Edits to a minibinder against a trypanosomatid NADAR domain-containing protein

Target sequence: MPSSSKKQNVVTFSEVHDPLYGMLSPLSPSPLVVRHVQYPSLHHYFLCERFKGSPAEQWMAEATTVWSLERLVKTAEEEGYQRHNWNKVKVDVMLLGTYFKFKQNEAARAVLLSTQPSLLLYHTPTDDFWGDGGDGKGKNVLGVVSMAVRARLHSEEERQKQRPPASGRHSKSAAAKSPALPATRT

Starting design, a 90-residue minibinder: MSFFDDDDDDFDDFFDDDNDDDDDDDYEEFKELRRFFLKELYKMLKYMKKEYPNFLKYFDPLFAKSLKSFMKFMREFLKENEDFDFDFDE

Backbone model:
Amino acid sequence: MPSSSKKQNVVTFSEVHDPLYGMLSPLSPSPLVVRHVQYPSLHHYFLCERFKGSPAEQWMAEATTVWSLERLVKTAEEEGYQRHNWNKVKVDVMLLGTYFKFKQNEAARAVLLSTQPSLLLYHTPTDDFWGDGGDGKGKNVLGVVSMAVRARLHSEEERQKQRPPASGRHSKSAAAKSPALPATRT
Amino acid sequence: MSFFDDDDDDFDDFFDDDNDDDDDDDYEEFKELRRFFLKELYKMLKYMKKEYPNFLKYFDPLFAKSLKSFMKFMREFLKENEDFDFDFDE
Repeated sequence: MPSSSKKQNVVTFSEVHDPLYGMLSPLSPSPLVVRHVQYPSLHHYFLCERFKGSPAEQWMAEATTVWSLERLVKTAEEEGYQRHNWNKVKVDVMLLGTYFKFKQNEAARAVLLSTQPSLLLYHTPTDDFWGDGGDGKGKNVLGVVSMAVRARLHSEEERQKQRPPASGRHSKSAAAKSPALPATRT
Repeated sequence: MSFFDDDDDDFDDFFDDDNDDDDDDDYEEFKELRRFFLKELYKMLKYMKKEYPNFLKYFDPLFAKSLKSFMKFMREFLKENEDFDFDFDE
């Protein structure tokens, strides 16, 4: 049956508990550091940026469950706390967060790279922008961003194979900064 | 900032906030990532345009419709950012 070969070229991801592709979910507990601030997941980073400069930023940073994030988002939307230019910057936010998530988390990165060369589809029936919307109208922007990050990380890995081993470079390098310096914004 | 509209501070507004002027390395890393992203969108769009007739023949119709939506996003984003980081010097 030739119809089954069409579906072999697409990887669908959705929920964090999926045993094959759960690490692709923005809710995966794959912590990331962006501009010296650590976030428990891509979703936390994304929401902190969405509500940056409002009280809701701190709410998202402190939330410990997915359920509480969902309730907090609803409240923040009702209060009008979304940053002014969010729709113009949200793709850049997701791109940066997605890159650092997979750059900084070896297990998640391995899952992402293993999907090459399949198209990635973020399946969510309630989101026509980031996902497929369940009805074919979704723009699948998280899938698009994830494929681009996959390509970037693959390119970085290929360049790493062409360099001398890191043990041949025992010079003192600049210390990596881990403090949460820009996190003092209120 | 978007290079395609009058409001050039959108990109700076996202990254250049008031609390840190010393993160030039992070800003440059993000610019490089964004440049790569735009190149990847162009490649993906080109590939999907070429293969779309095959996708229509062999994929479930709902998935084929989703691909059209993906391509629309990529076209619009590329158009809104066509001058980002282009090095024309003029």

The site on this NADAR domain-containing protein from Trypanosomatidae centers on a largely hydrophobic helical surface that includes Val91, Leu95, Leu96, Val144 and Ala148, with charged Asp92 and Arg152 alongside. The binder's second and third helices cover this surface, and the third also meets the target loop around Gly136. All structures and outcomes here come from computation, not measurement. Edits always refer to the binder, and each trial is compared with the incumbent, the best design so far.

Trial 1 applies p.Glu29Pro, p.Glu32Ile, p.Phe36Pro and p.Glu76Phe to the starting design. Glu32 forms a salt bridge with target Arg152, and Phe36 rests on target Ala151 and Arg152. Glu29 only grazes target Tyr99 and Phe100, as Glu76 does target Lys139. Predicted affinity falls sharply, and no reliable pose emerges. Proline lacks the amide hydrogen that a helix needs, so two of them may disrupt helix 2.

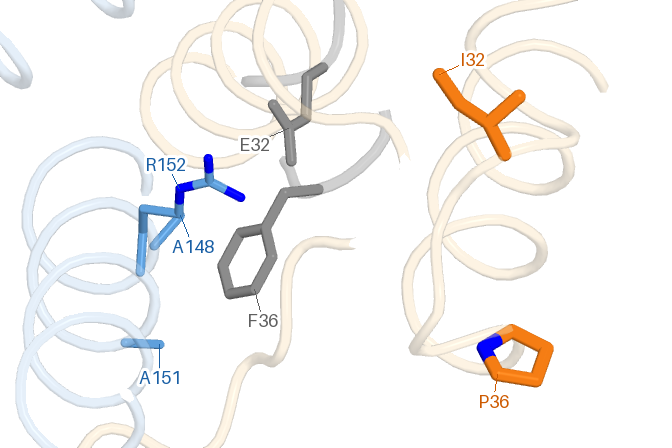
Edits p.Phe36Pro and p.Glu32Ile overlaid on the incumbent's pose, with old side chains gray, new ones orange and target Ala148, Ala151 and Arg152 blue. These views use one predicted model apiece and draw its polar contacts as dashes; the text counts only contacts that most of the models share.

Trial 2 combines p.Asp7Val, p.Arg34Leu, p.Phe37Ile and p.Leu62Gln. Asp7 has no lasting contact, Arg34 pairs with target Asp92, Phe37 sits against target Val91, Leu95, Val145 and Ala148, and Leu62 touches target Asp135 and Gly136. The variant is a much poorer predicted binder, with an uncertain placement. Losing both a charge pair and a central ring is a plausible cause.

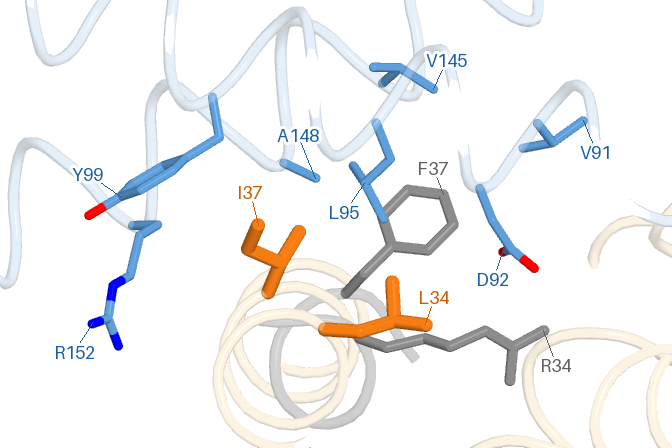
Edits p.Phe37Ile and p.Arg34Leu near target Val91, Asp92, Leu95 and Ala148.

Trial 3 brings p.Asp23Glu, p.Asn54Glu, p.Ser66Thr and p.Phe73Trp. Asp23 and Asn54 make no steady contact with the target. Ser66 forms a backbone-to-backbone hydrogen bond with target Gly136, and Phe73 lies on target Val91, Lys139 and Val141. The predicted effect is positive, and all four edits pass into the new incumbent. Thr66 keeps the hydrogen bond and packs against target Asp132 and Gly136, while Trp73 keeps the old ring's partners and adds target Val144. Nearby, Phe70 trades target Leu121 for Val144, and Phe63 loses target Leu119. Fuller packing at 66 and 73 may explain the gain, though neither edit is tested alone.

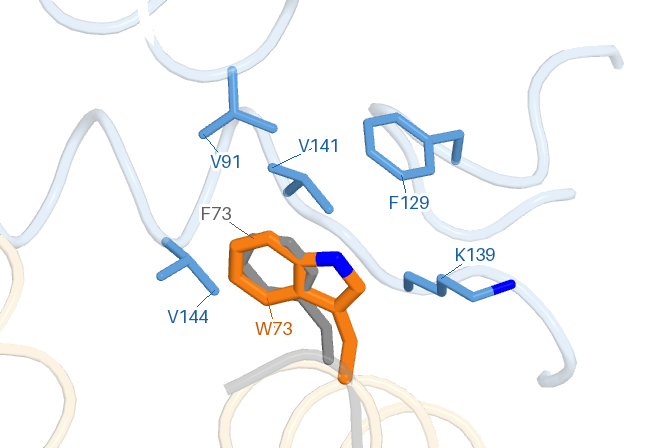
Edit p.Phe73Trp among target Val91, Phe129, Lys139, Val141 and Val144.

Trial 4 pairs p.Leu62Ile with p.Ser69His. Leu62 lies against target Asp135 and Gly136, and Ser69 hydrogen-bonds to the backbone of that glycine. The pair is computed to be strongly unfavorable, leaving no dependable pose. A bulky histidine may not fit where serine approaches the loop, and isoleucine's branch near the backbone could also interfere.

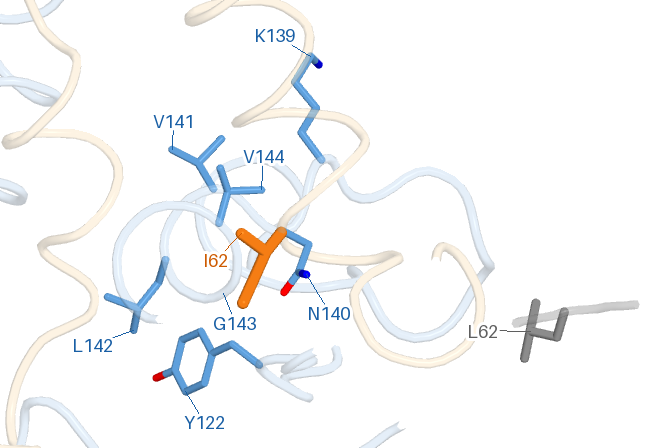
Edit p.Leu62Ile overlaid on the incumbent's pose, with target Tyr122 and Lys139 through Val144.

In trial 5 the edits are p.Glu29Gly, p.Glu40Asp, p.Phe59Val and p.Leu67Ile. Glu29 contacts target Tyr99 and Phe100, Glu40 target Ala148 and Ala151, and Phe59 target Val10, while Leu67 brushes target Leu119. The result is far inferior by the score. The binder adopts another pose, with Asp40 bonding to target Arg152 and Ser155, Val59 on target Leu119 and Ile67 on target Val144. The new polar bonds apparently do not compensate for the original packing.

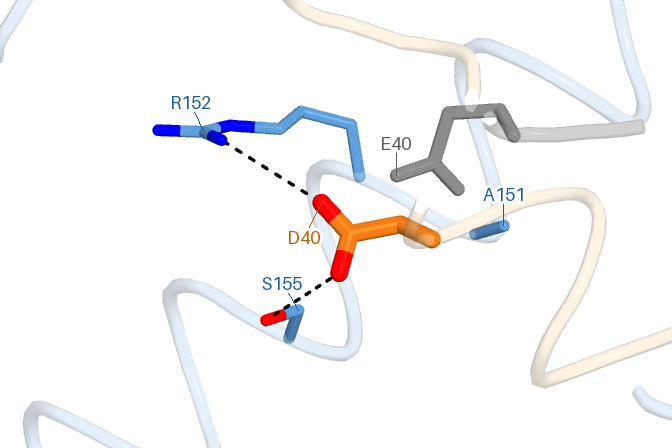
Edit p.Glu40Asp with target Ala151, Arg152 and Ser155, the incumbent laid onto the variant's pose.

Trial 6 makes p.Asp5Gly, p.Glu23Phe, p.Phe37Leu and p.Trp73Gln. Asp5 and Glu23 have no regular target partners, whereas Phe37 and Trp73 share target Val91 and cover the hydrophobic surface beside it. Predicted affinity falls steeply. In a different pose, Leu37 moves to target Leu95, Leu96, Tyr99 and Arg152, Phe23 lands on target Val89, Asp92 and Val93, and Gln73 holds no steady contact. Removing both rings probably deprives helices 2 and 3 of their anchors.

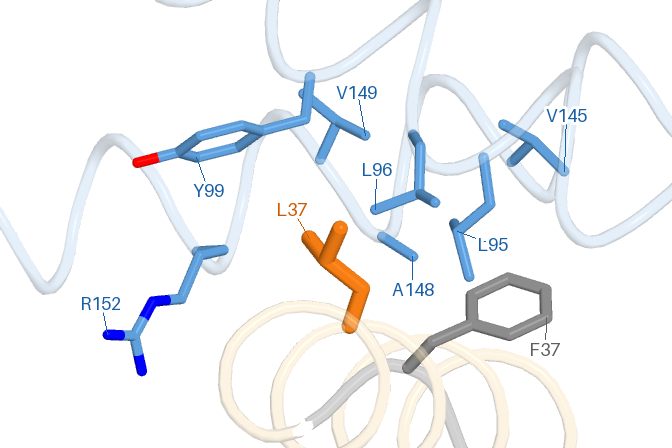
Edit p.Phe37Leu with target Leu95, Leu96, Tyr99 and Arg152.

Trial 7 tests p.Phe30His and p.Leu62Phe. Phe30 covers target Asp92, Leu95 and Leu96, and Leu62 meets target Asp135 and Gly136. The predicted effect is strongly negative, and the complex cannot be placed with confidence. Histidine may be too polar for the leucine patch. Position 62 may also need leucine's particular shape, although none of its replacements is isolated.

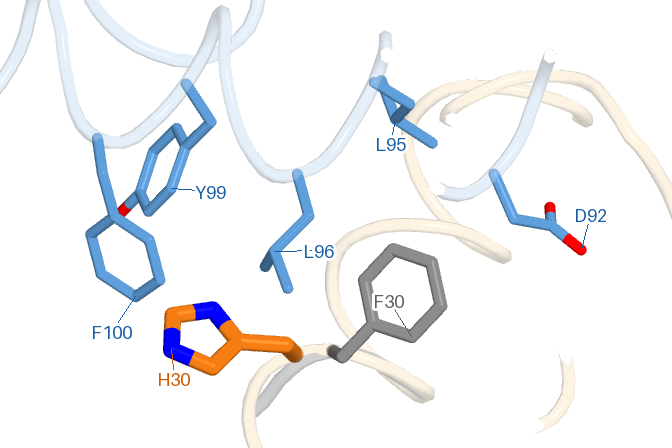
Edit p.Phe30His overlaid on the incumbent's pose, beside target Asp92, Leu95 and Leu96.

Trial 8 consists of p.Phe11Tyr and p.Phe36Asp. Phe11 has no persistent target contact, and Phe36 lies across target Ala151 and Arg152. This design is a far poorer predicted binder. Tyr11 reaches target Asp92 and Asp36 forms a salt bridge with target Arg152, but the ring's packing is gone and Glu29 loses target Phe100. An exposed charge pair competes with water, so it is probably worth less here than a broad nonpolar contact.

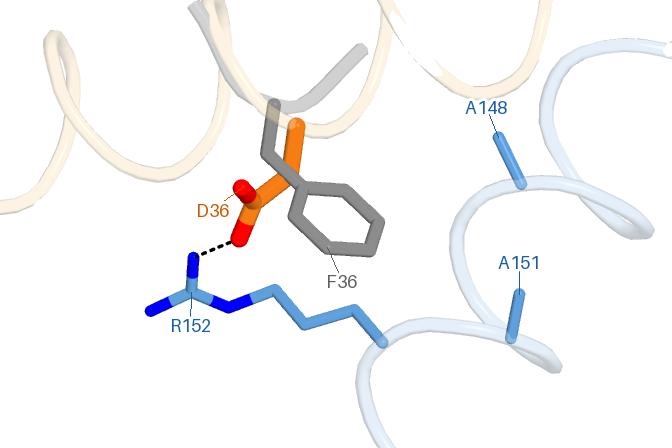
Edit p.Phe36Asp beside target Ala148, Ala151 and Arg152.

Trial 9 introduces p.Leu33Lys and p.Phe37Trp. Leu33 nestles against target Leu95, Leu96, Tyr99 and Arg152, one helical turn from where Phe37 meets target Val91, Leu95, Val145 and Ala148. The combination is computed to be highly unfavorable and yields no credible pose. Lysine would put a positive charge among leucines and next to an arginine. Tryptophan may overfill a space suited to phenylalanine, where smaller residues have also accompanied losses.

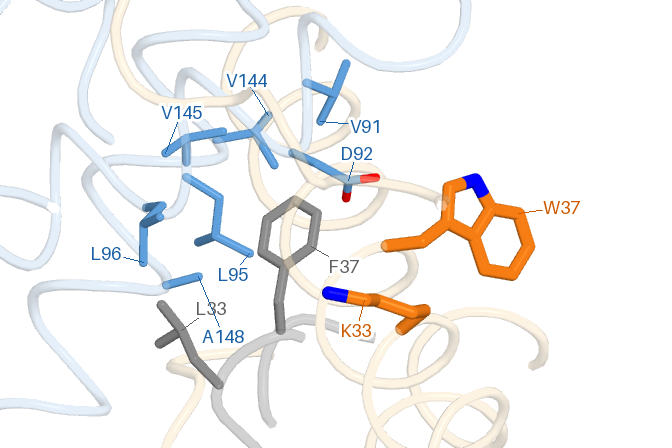
Edits p.Phe37Trp and p.Leu33Lys overlaid on the incumbent's pose, near target Val91, Leu95, Leu96 and Ala148.

Trial 10 uses p.Leu33Ile and p.Phe36Ile. Both old residues touch target Arg152, with Leu33 also on target Leu95, Leu96 and Tyr99, and Phe36 on target Ala151. Predicted affinity falls a long way, and the pose is unresolved. Both replacements are hydrophobic, which suggests that shape matters too at one or both positions.

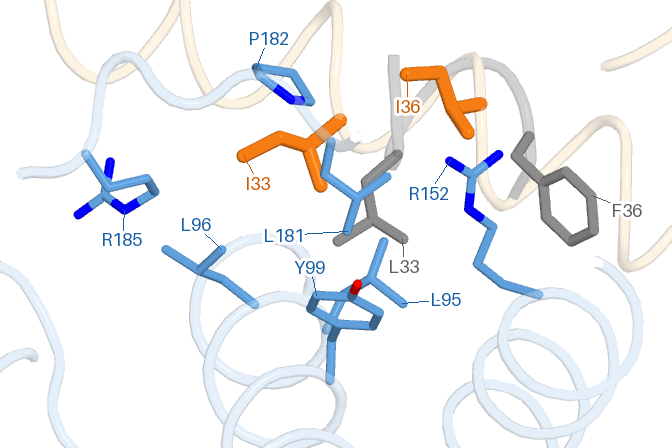
Edits p.Leu33Ile and p.Phe36Ile with target Leu95, Leu96, Tyr99 and Arg152.

Trial 11 groups p.Asp5Thr, p.Phe15Pro, p.Glu32Arg and p.Leu67Lys. Phe15 packs against target Arg35 and Leu96, and its backbone hydrogen-bonds to that arginine. Glu32 and Leu67 lightly touch target Arg152 and Leu119 respectively, and Asp5 has no stable partner. By the score the variant is greatly inferior, with no trustworthy pose. Proline could distort the binder loop, and Arg32 might repel target Arg152.

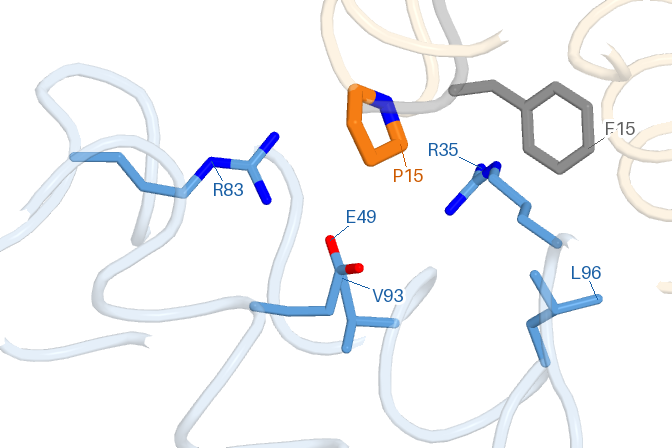
Edit p.Phe15Pro near target Arg35, Val93 and Leu96.

Trial 12 joins p.Lys65Arg and p.Phe70Met. Lys65 touches target Gly136, and Phe70 sits on target Lys139, Asn140 and Val144. Predicted affinity rises, so the incumbent takes on both edits. Arg65 stays on target Gly136, and Met70 retains target Asn140 and Val144 but drops Lys139. Elsewhere, Phe14 gains a backbone hydrogen bond to target Arg35, and Glu29 loses target Phe100. Flexible methionine may settle more easily beside Trp73, but the contacts offer no clear explanation.

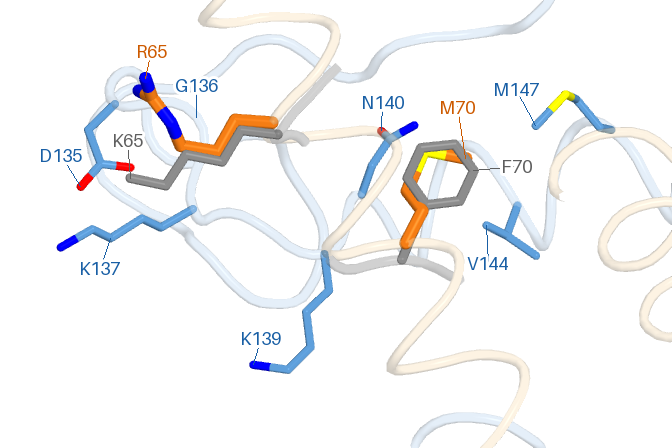
Edits p.Phe70Met and p.Lys65Arg with target Gly136, Lys139, Asn140 and Val144.

Trial 13 carries p.Glu23Asp, p.Asp26Ser, p.Arg34Gln and p.Phe63Tyr. Glu23 and Asp26 skim target Arg35, Arg34 bridges to target Asp92, and Phe63 rests on target Val10, Leu119 and Leu121. The predicted effect is negative. The pose shifts, with Gln34 turning to target Leu95 and Arg152, and Tyr63 exchanging target Leu119 for Thr12. Phe30 leaves target Asp92 for Tyr99 and Arg152, and Leu33 loses target Leu95. The missing salt bridge may be what lets helix 2 slide.

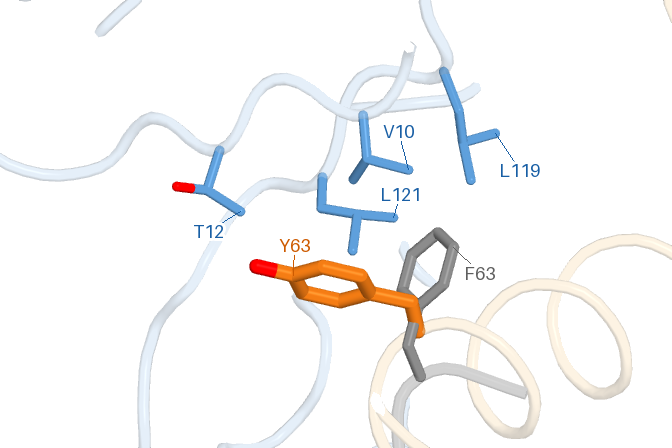
Edit p.Phe63Tyr with target Val10, Thr12, Leu119 and Leu121.

Trial 14 comprises p.Phe30Trp, p.Arg34Gln, p.Leu67Gln and p.Met70Leu. Phe30 contacts target Asp92 and Leu96, Arg34 pairs with the same aspartate, Leu67 touches target Leu119, and Met70 meets target Asn140 and Val144. The set is computed to be very unfavorable, with no convincing pose. The salt bridge cannot form, and a larger ring at 30 or a polar group at 67 may add to the cost.

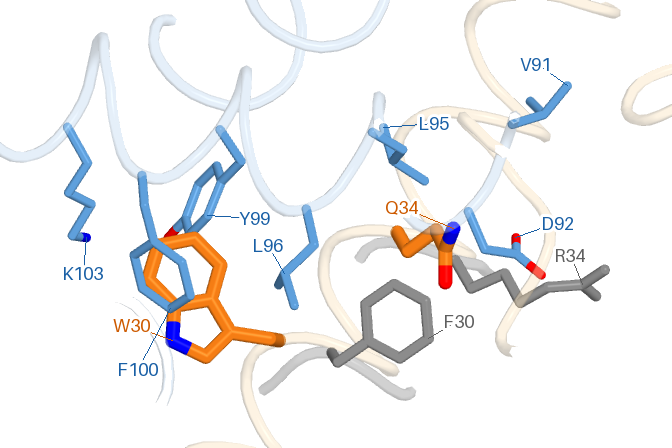
Edits p.Phe30Trp and p.Arg34Gln overlaid on the incumbent's pose, near target Asp92, Leu95 and Leu96.

Trial 15 applies p.Phe14Val, p.Arg34Leu, p.Phe36Asn and p.Trp73Val. Phe14 covers target Val89, Asp92, Val93 and Leu96 and bonds through its backbone to target Arg35. Arg34 holds target Asp92, Phe36 lies on target Ala151 and Arg152, and Trp73 spans target Val91, Phe129, Lys139, Val141 and Val144. The variant is a much poorer predicted binder and has no settled pose. Losing three rings and a salt bridge likely weakens all three helices' contacts.

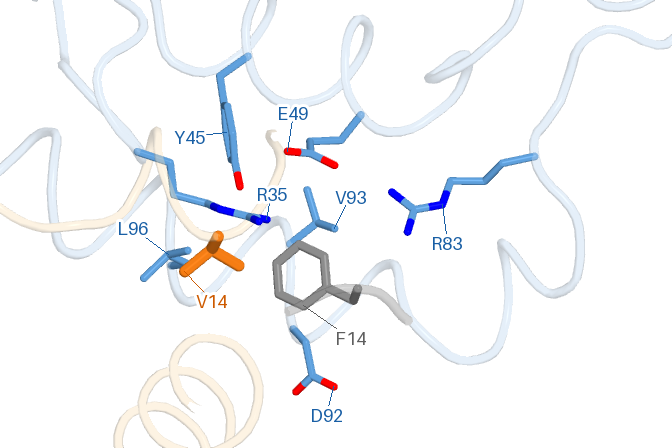
Edit p.Phe14Val overlaid on the incumbent's pose, near target Arg35, Asp92, Val93 and Leu96.

The best design comes from trial 12. It is a better predicted binder than the start, has a confidently modelled interface, and carries p.Asp23Glu, p.Asn54Glu, p.Lys65Arg, p.Ser66Thr, p.Phe70Met and p.Phe73Trp.

Final design: MSFFDDDDDDFDDFFDDDNDDDEDDDYEEFKELRRFFLKELYKMLKYMKKEYPEFLKYFDPLFARTLKSMMKWMREFLKENEDFDFDFDE

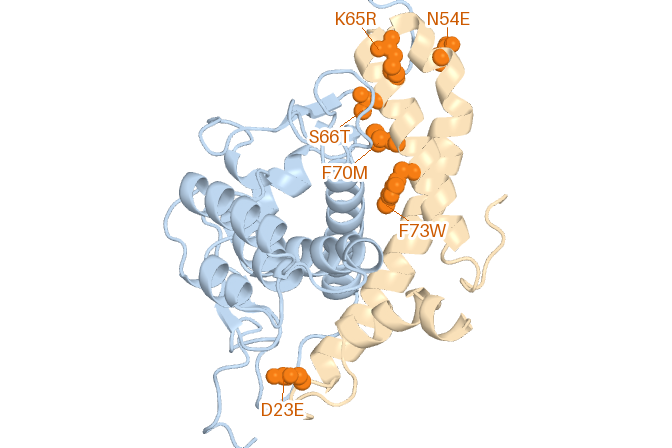
The whole final complex, with the target pale blue, the binder pale orange and side chains that differ from the start as orange spheres.

Since every trial combines edits, preferences at single positions are inferences. The predictions favor closely fitted hydrophobic side chains: binder Phe14, Phe30 and Leu33 around target Leu96, Phe36 over target Ala151 and Arg152, and Phe37 between target Val91, Leu95 and Ala148. They also favor a positive residue, Arg34, opposite target Asp92. On binder helix 3 they favor a large ring, Trp73, reaching from target Val91 to Val144, with Met70 beside it and Phe63 on target Val10, Leu119 and Leu121. Along the target's Gly136 loop, the preferred binder residues are Leu62, Arg65, Thr66 and a small Ser69.

The predictions argue against prolines in binder helix 2, charged or polar groups on the hydrophobic patches, and giving up an aromatic contact for a salt bridge. Even swaps within a chemical class at binder positions 30, 33, 36, 37 and 62 appear only in designs with much lower predicted affinity.